Design review of a nanobody against a DUF7734 domain-containing protein

The target was a DUF7734 domain-containing protein from an unclassified Limnothrix.

Target sequence: MTLLQRLERYTQGRSTEVWIVHAIVDGEPDQVMVFKGFSSSLMRPTAFDPDVPVLPPDATITAVDRAMAPFKPTEPRYLDQGLSIDHVDALLAAADC

Starting nanobody, numbered sequentially rather than by an antibody scheme: QVQLQESGGGLVQPGGSLRLSCAASGTTISYKYMGWYRQAPGKERELVASIIGRGMTDYAESVEGRFTISRDNVKNTLYLQMNSLKPEDTAMYYCRDELADSWGQGTQVTVSS

Computed backbone of the complex, before any changes:
């Protein structure tokens, strides 16, 4: 499972949390919001085809933020900020995701 | 420059319906993170509904099942359909482009018998 798929599963049961995944897609910064089991880019249009991944397989994830819902970009309420992939993997494993 | 203009507010009886509109210019809202907020007298402004991407929506518990957020990509307009209105829904309603931190001027909704 991809990191986004694991985060989608994690957030399905945790509607008070929203996650922001920072990535580089085709050399450009991107931010993906994961909330209530779904992912949407804040920067790019979402593809019509739901089988098309929000992040392409060659995207580089640079950091992950965890915040209280609702996400307010100008006044975020971070629980964790700048998490590495290793830290997120540990958190998700502890939650059986 | 992003400009948002709300309309559609008014006086309505309990149980009635209104549809608010938010016309956007200076941006295309079709995939953006957009929200409707309200502020009742003496209270803080609160988020009532949001939409992002292909139509992932979220609602405040107090309006769930009664309000529906949507958008029209051709008109570049955000909507809030409000059904089964209650006196406690009385407030100034604002639309917001969350990333641009842009607000409309608001439209008043008054629900009274």
């Amino acid at each position: 499972m991809t990191l986004l798929q694991r985060l989608e599963r994690y957030t399905q049961g945790r509607s008070t949390e929203v996650w922001i995944v920072h990535a580089i897609v085709d050399g450009e910064p991107d931010q993906v919001m994961v909330f209530k089991g779904f992912s949407s880019s804040l920067m790019r249009p979402t593809a019509f085809d739901p089988d098309v991944p929000v992040l392409p397989p060659d995207a580089t994830i640079t950091a992950v933020d965890r915040a209280m819902a609702p996400f307010k970009p100008t006044e975020p309420r971070y629980l964790d900020q700048g998490l590495s992939i290793d830290h997120v993997d540990a958190l998700l494993a502890a939650a059986d995701c | 420059q992003v400009q948002l203009q709300e309309s559609g507010g008014g006086l309505v009886q309990p149980g009635g319906s209104l549809r608010l509109s938010c016309a956007a210019s200076g941006t295309t809202i079709s995939y953006k993170y957009m929200g409707w907020y309200r502020q009742a007298p003496g209270k803080e402004r609160e988020l009532v509904a949001s939409i992002i991407g292909r139509g992932m929506t979220d609602y405040a518990e107090s309006v769930e099942g009664r309000f529906t957020i949507s958008r029209d990509n051709v008109k570049n307009t955000l909507y809030l359909q409000m059904n089964s209105l209650k006196p406690e829904d009385t407030a100034m309603y604002y639309c917001r482009d969350e990333l641009a931190d842009s607000w409309g001027q608001g439209t008043q909704v008054t629900v009274s018998s």

Nothing was measured in the lab; every structure and outcome here was a computed prediction.

The first mutant carried D58->W in CDR2, where the aspartate had rested against target F35 and formed a salt bridge with target K36. Its predicted interaction gained greatly in strength over the starting design, and it became the baseline. The tryptophan gave up the salt bridge but touched both F35 and P70 of the target, while binder L47 reached target K72. A broad ring probably suited this nonpolar patch better than a small charged group.

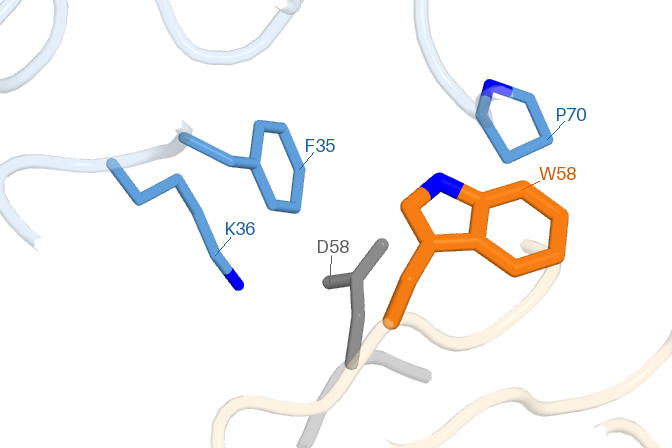
D58->W beside target F35, K36 and P70, with the old side chain in gray, the new one in orange and target residues in blue. Each close-up shows one of several predicted models, with close polar atoms joined by dashes; the discussion ignores those that don't recur across predictions.

K32->L changed a CDR1 lysine that had no persistent contact with the target. Carrying it, the nanobody was predicted to be a much weaker binder than the baseline, so K32 stayed. The leucine made no lasting contact either, leaving the loss unexplained by the interface; an effect on the loop's shape was one possibility.

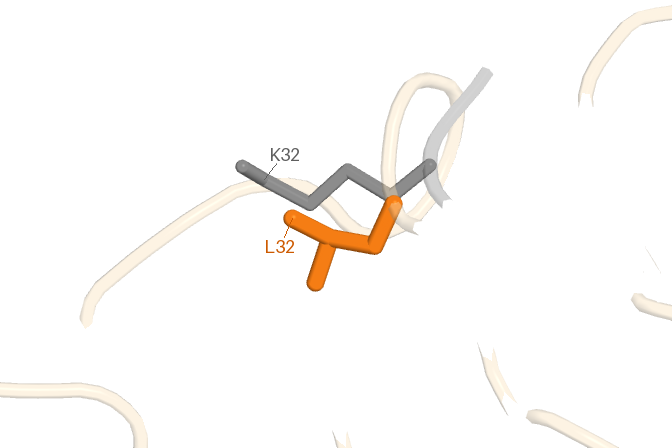
K32->L, with no target residue near enough to be drawn.

I52->T replaced a CDR2 isoleucine that lay against target M33, S40 and L42. Compared with the baseline, this mutant showed a gain in predicted affinity, and T52 joined W58 in a new baseline. The threonine left target M33, stayed against S40 and L42, and formed a hydrogen bond with S40. Binder Y31 reached target M43, and binder Y33 made a backbone-to-backbone hydrogen bond with target L42. Binder R54 traded its contacts with target T46, F48 and P50 for a hydrogen bond from its backbone to S40. The smaller, polar side chain may have let the loops settle more closely against this target strand.

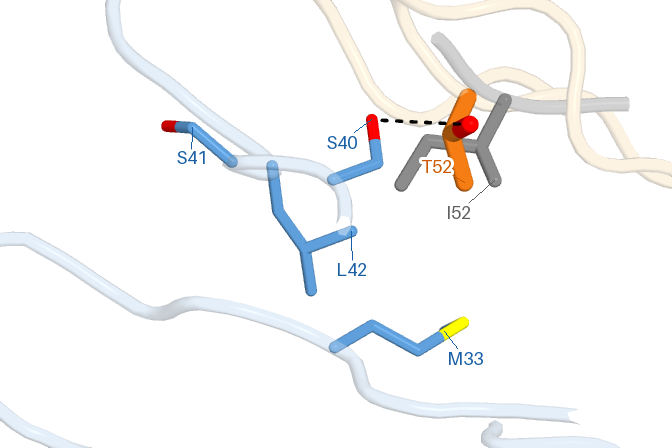
I52->T beside target M33, S40, S41 and L42.

Y33->M replaced a CDR1 tyrosine that touched target M33, L42, F71 and P73 and hydrogen-bonded to the backbones of L42 and F71. The modelled interaction lost much of its strength against the baseline, and the replacement was dropped. The methionine reached only target M33 and L42, without the hydrogen bonds, and binder T52 lost touch with L42. A flexible chain apparently could not span the site as the ring and its hydroxyl had.

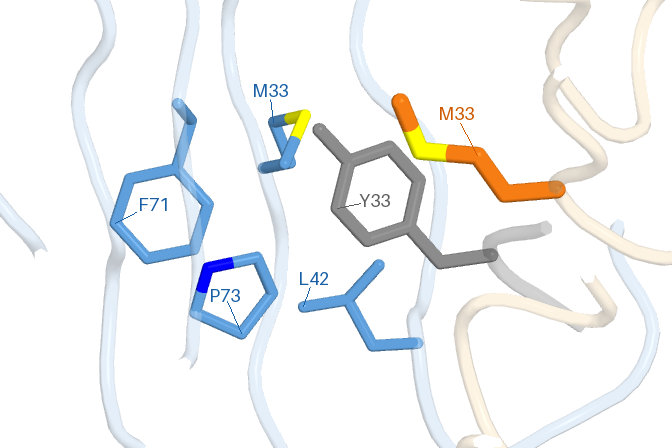
Binder Y33->M among target M33, L42, F71 and P73.

Y31->I altered the CDR1 tyrosine lying along target M43, R44 and P45. With this replacement, the nanobody was expected to bind about as well as the baseline, which stayed in place. The isoleucine still met target R44 and P45 but not M43, suggesting that neither the ring nor that contact was essential.

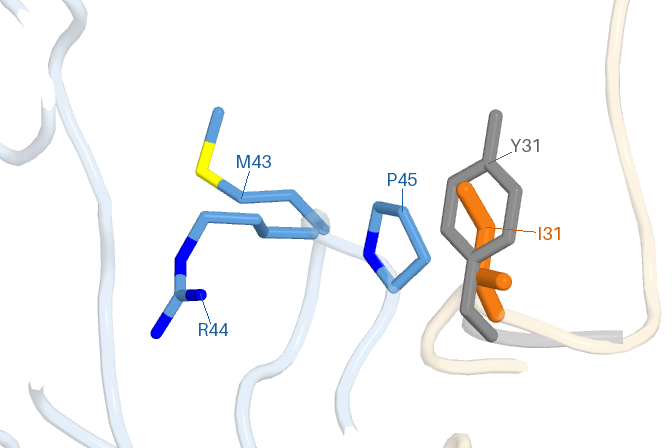
Y31->I beside target M43, R44 and P45.

Y33->L returned to the tyrosine that sat among target M33, L42, F71 and P73 and bonded to the target backbone. Relative to the baseline, the mutant showed a loss of computed affinity and was set aside. The leucine touched only target P73 and made no hydrogen bonds to the target. Binder T52 shifted from target L42 to M33, and binder L99 lost target M43. Hydrophobic character alone seemed insufficient here, though the contacts did not explain why leucine cost less than methionine.

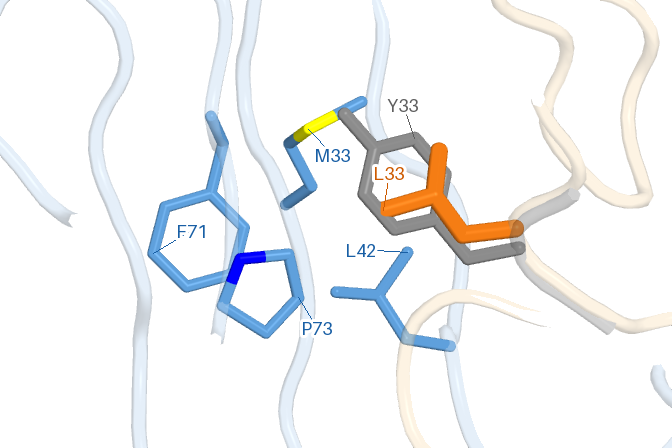
Binder Y33->L among target M33, L42, F71 and P73.

R96->T shortened a CDR3 arginine that hydrogen-bonded to target T74. The predicted interaction kept roughly the strength of the baseline, and the replacement was not carried forward. The threonine had no lasting contact with the target, so the arginine's bond probably contributed little.

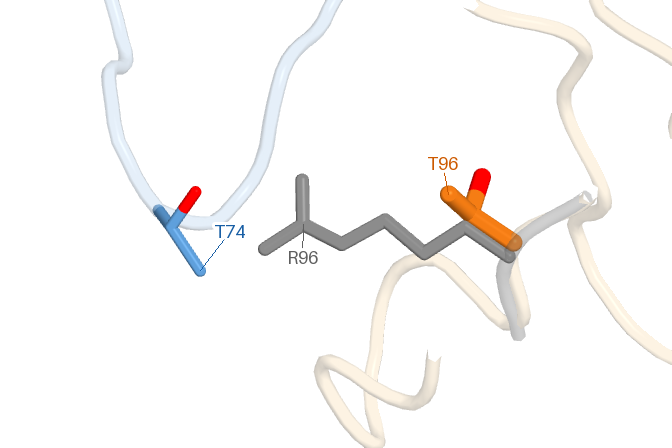
R96->T near target T74.

R96->S put a serine in place of the same arginine, the partner of target T74. Carrying it, the nanobody was predicted to bind much like the baseline, so R96 remained. The serine also made no regular contact. Both results fitted a polar bond worth little more than the bonds to water it displaced.

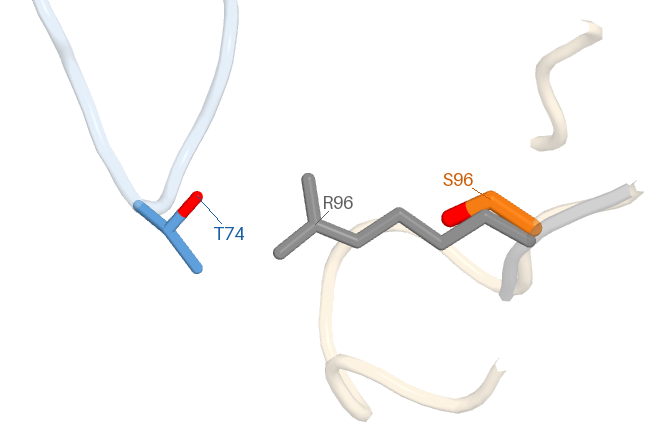
R96->S near target T74.

A100->G removed the methyl group from a CDR3 residue with no consistent target contact. Against the baseline, the mutant showed essentially no change in modelled affinity and was not adopted. The glycine likewise stayed off the target, and any added loop flexibility appeared to be tolerated.

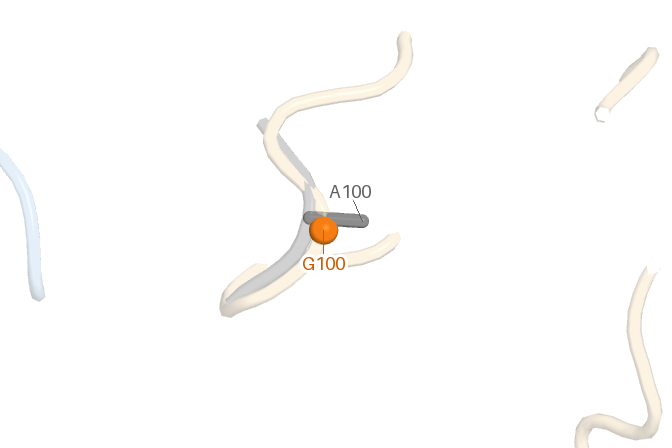
A100->G, with no target residue close enough to show.

L99->Y enlarged a CDR3 leucine that rested on target L42, M43 and P73. The computed interaction held about the same strength, and the baseline stood. The tyrosine kept those contacts and also touched and hydrogen-bonded to target Q31, while binder Y33 lost its backbone bond with target L42. The gain and the loss may have offset each other.

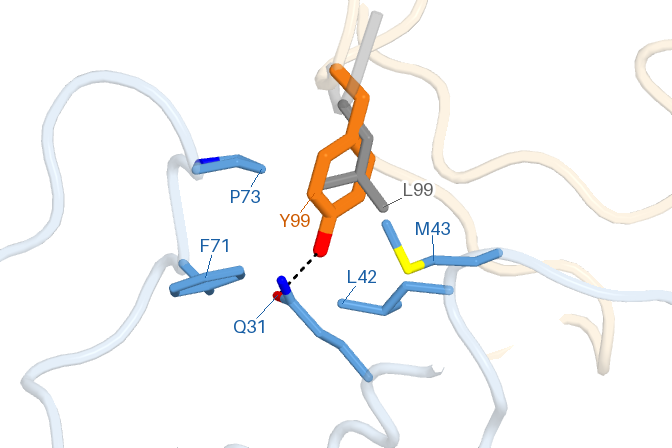
L99->Y beside target Q31, L42, M43, F71 and P73.

W58->L exchanged the CDR2 tryptophan lying on target F35 and P70 for a smaller aliphatic residue. This nanobody was predicted to be a far weaker binder than the baseline, and W58 was retained. The leucine still touched target F35 and P70 and even added M33, so lost partners could not account for the drop. The area and flatness of the indole ring were a likelier explanation.

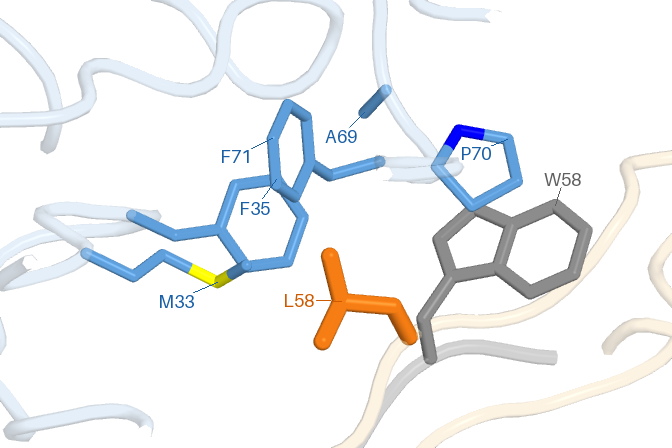
W58->L beside target M33, F35, A69, P70 and F71.

Y31->F took the hydroxyl off the tyrosine that ran along target M43, R44 and P45. In comparison to the baseline, predicted affinity was about unchanged, and Y31 stayed. The phenylalanine met the same target residues, which suggested that the hydroxyl added little.

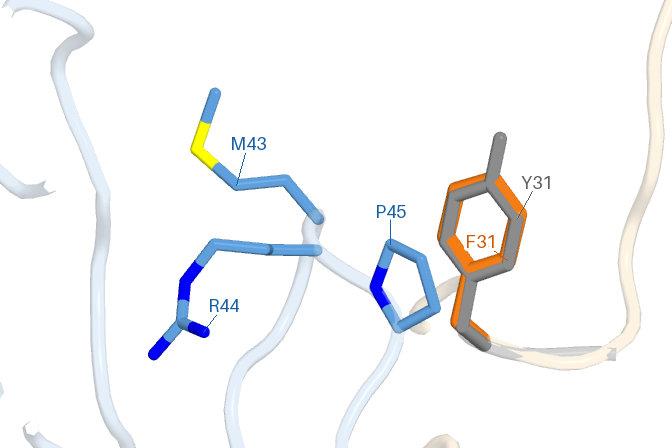
Y31->F beside target M43, R44 and P45.

L99->I moved the branch point of the side chain touching target L42, M43 and P73. The modelled interaction stayed about as strong as that of the baseline, which kept its leucine. The isoleucine held on to target L42 and P73 but not M43. As with tyrosine, covering those remaining partners seemed to be enough, whatever the exact shape.

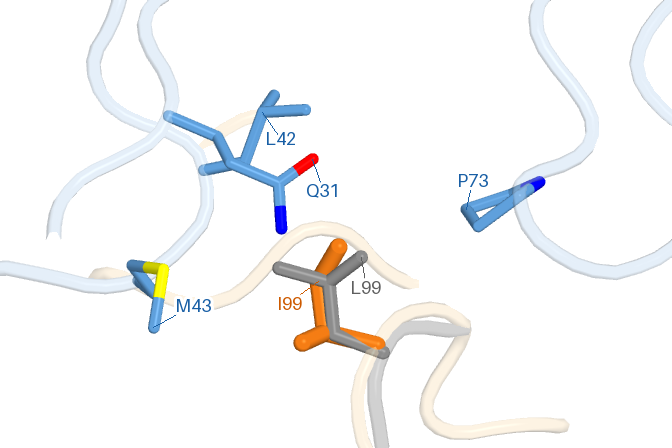
L99->I beside target Q31, L42, M43 and P73.

E98->Y replaced a CDR3 glutamate that leaned on target P73. Carrying it, the nanobody was expected to bind far more weakly than the baseline, and the replacement was discarded. No reliable bound arrangement emerged, so there were no new contacts to interpret. The ring may have crowded the target loop around P73, or the glutamate may have supported the shape of CDR3.

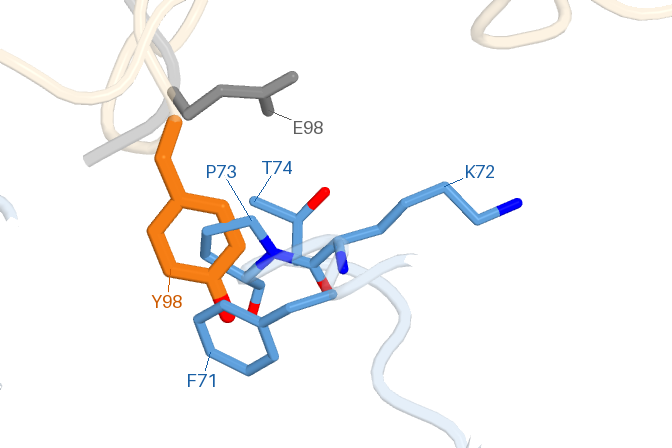
E98->Y laid onto the baseline's pose, near target F71, K72, P73 and T74.

W58->I put a beta-branched residue where the tryptophan covered target F35 and P70. Compared with the baseline, the mutant showed a large loss of predicted affinity and was not kept. Like leucine, the isoleucine touched target M33, F35 and P70. Their shared outcome supported the inference that this patch favored a large aromatic face over a compact hydrophobic group.

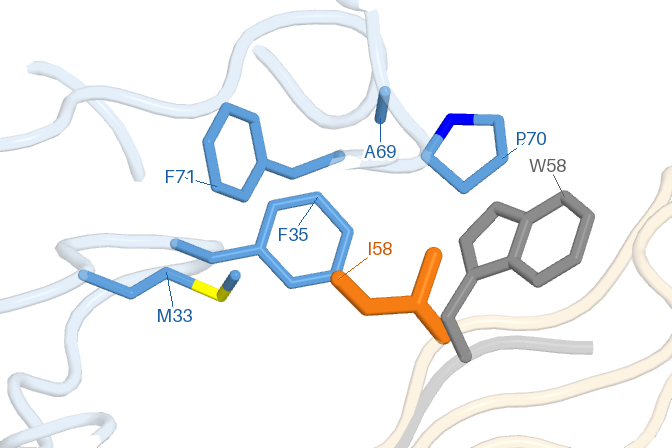
W58->I beside target M33, F35, A69, P70 and F71.

D101->N neutralized a CDR3 aspartate that sat against target T74. The computed interaction roughly matched the baseline in strength, and D101 remained. The similarly sized asparagine kept that contact, so the negative charge was probably unimportant.

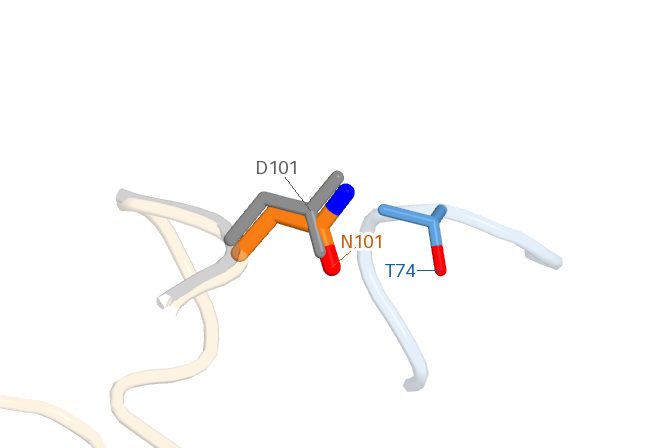
D101->N near target T74.

Y33->G removed the side chain that contacted target M33, L42, F71 and P73 and bonded to the F71 backbone. The resulting nanobody was predicted to be a much weaker binder than the baseline, and the tyrosine stayed. The mutant could not be placed on the target with any certainty. Losing the ring plausibly left a gap in the interface, and glycine may also have loosened CDR1.

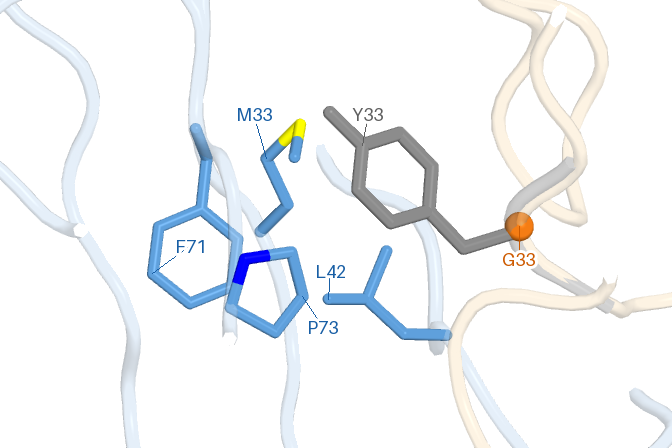
Binder Y33->G laid onto the baseline's pose, among target M33, L42, F71 and P73.

The best design overall carried D58->W/I52->T. It was predicted to bind far better than the starting nanobody, and its interface was modelled with confidence.

Final sequence: QVQLQESGGGLVQPGGSLRLSCAASGTTISYKYMGWYRQAPGKERELVASITGRGMTWYAESVEGRFTISRDNVKNTLYLQMNSLKPEDTAMYYCRDELADSWGQGTQVTVSS

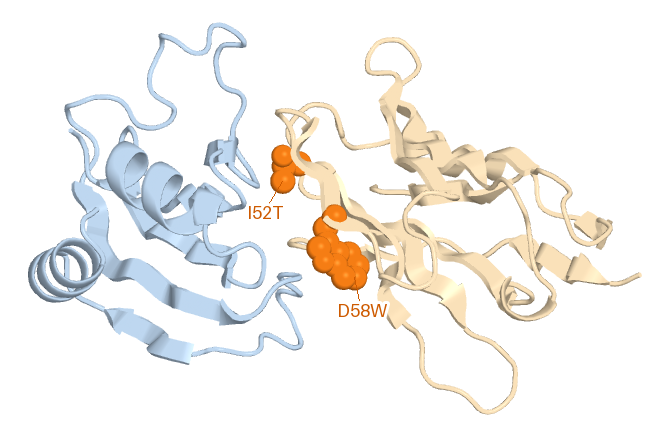
The whole final complex, with the target in pale blue, the binder in pale orange and the side chains changed by D58->W/I52->T as orange spheres.

The predictions favored an interface built on binder positions 33, 52 and 58. At 33 they favored tyrosine, spanning target M33, L42, F71 and P73 and bonding to the F71 backbone. At 58 they favored tryptophan over target F35 and P70, even at the cost of a salt bridge. At 52 they preferred threonine, a small hydrogen-bonding partner for target S40, to isoleucine. Binder L47, R54 and M56 also touched the target but were never varied.

Binder positions 31 and 99 accepted the aromatic and branched hydrophobic residues tried, and the replacements at 96, 100 and 101 made little difference. The predictions argued against methionine, leucine or glycine at 33, leucine or isoleucine at 58, and tyrosine in place of E98. They also favored keeping binder K32 over leucine, even though it had no lasting contact with the target.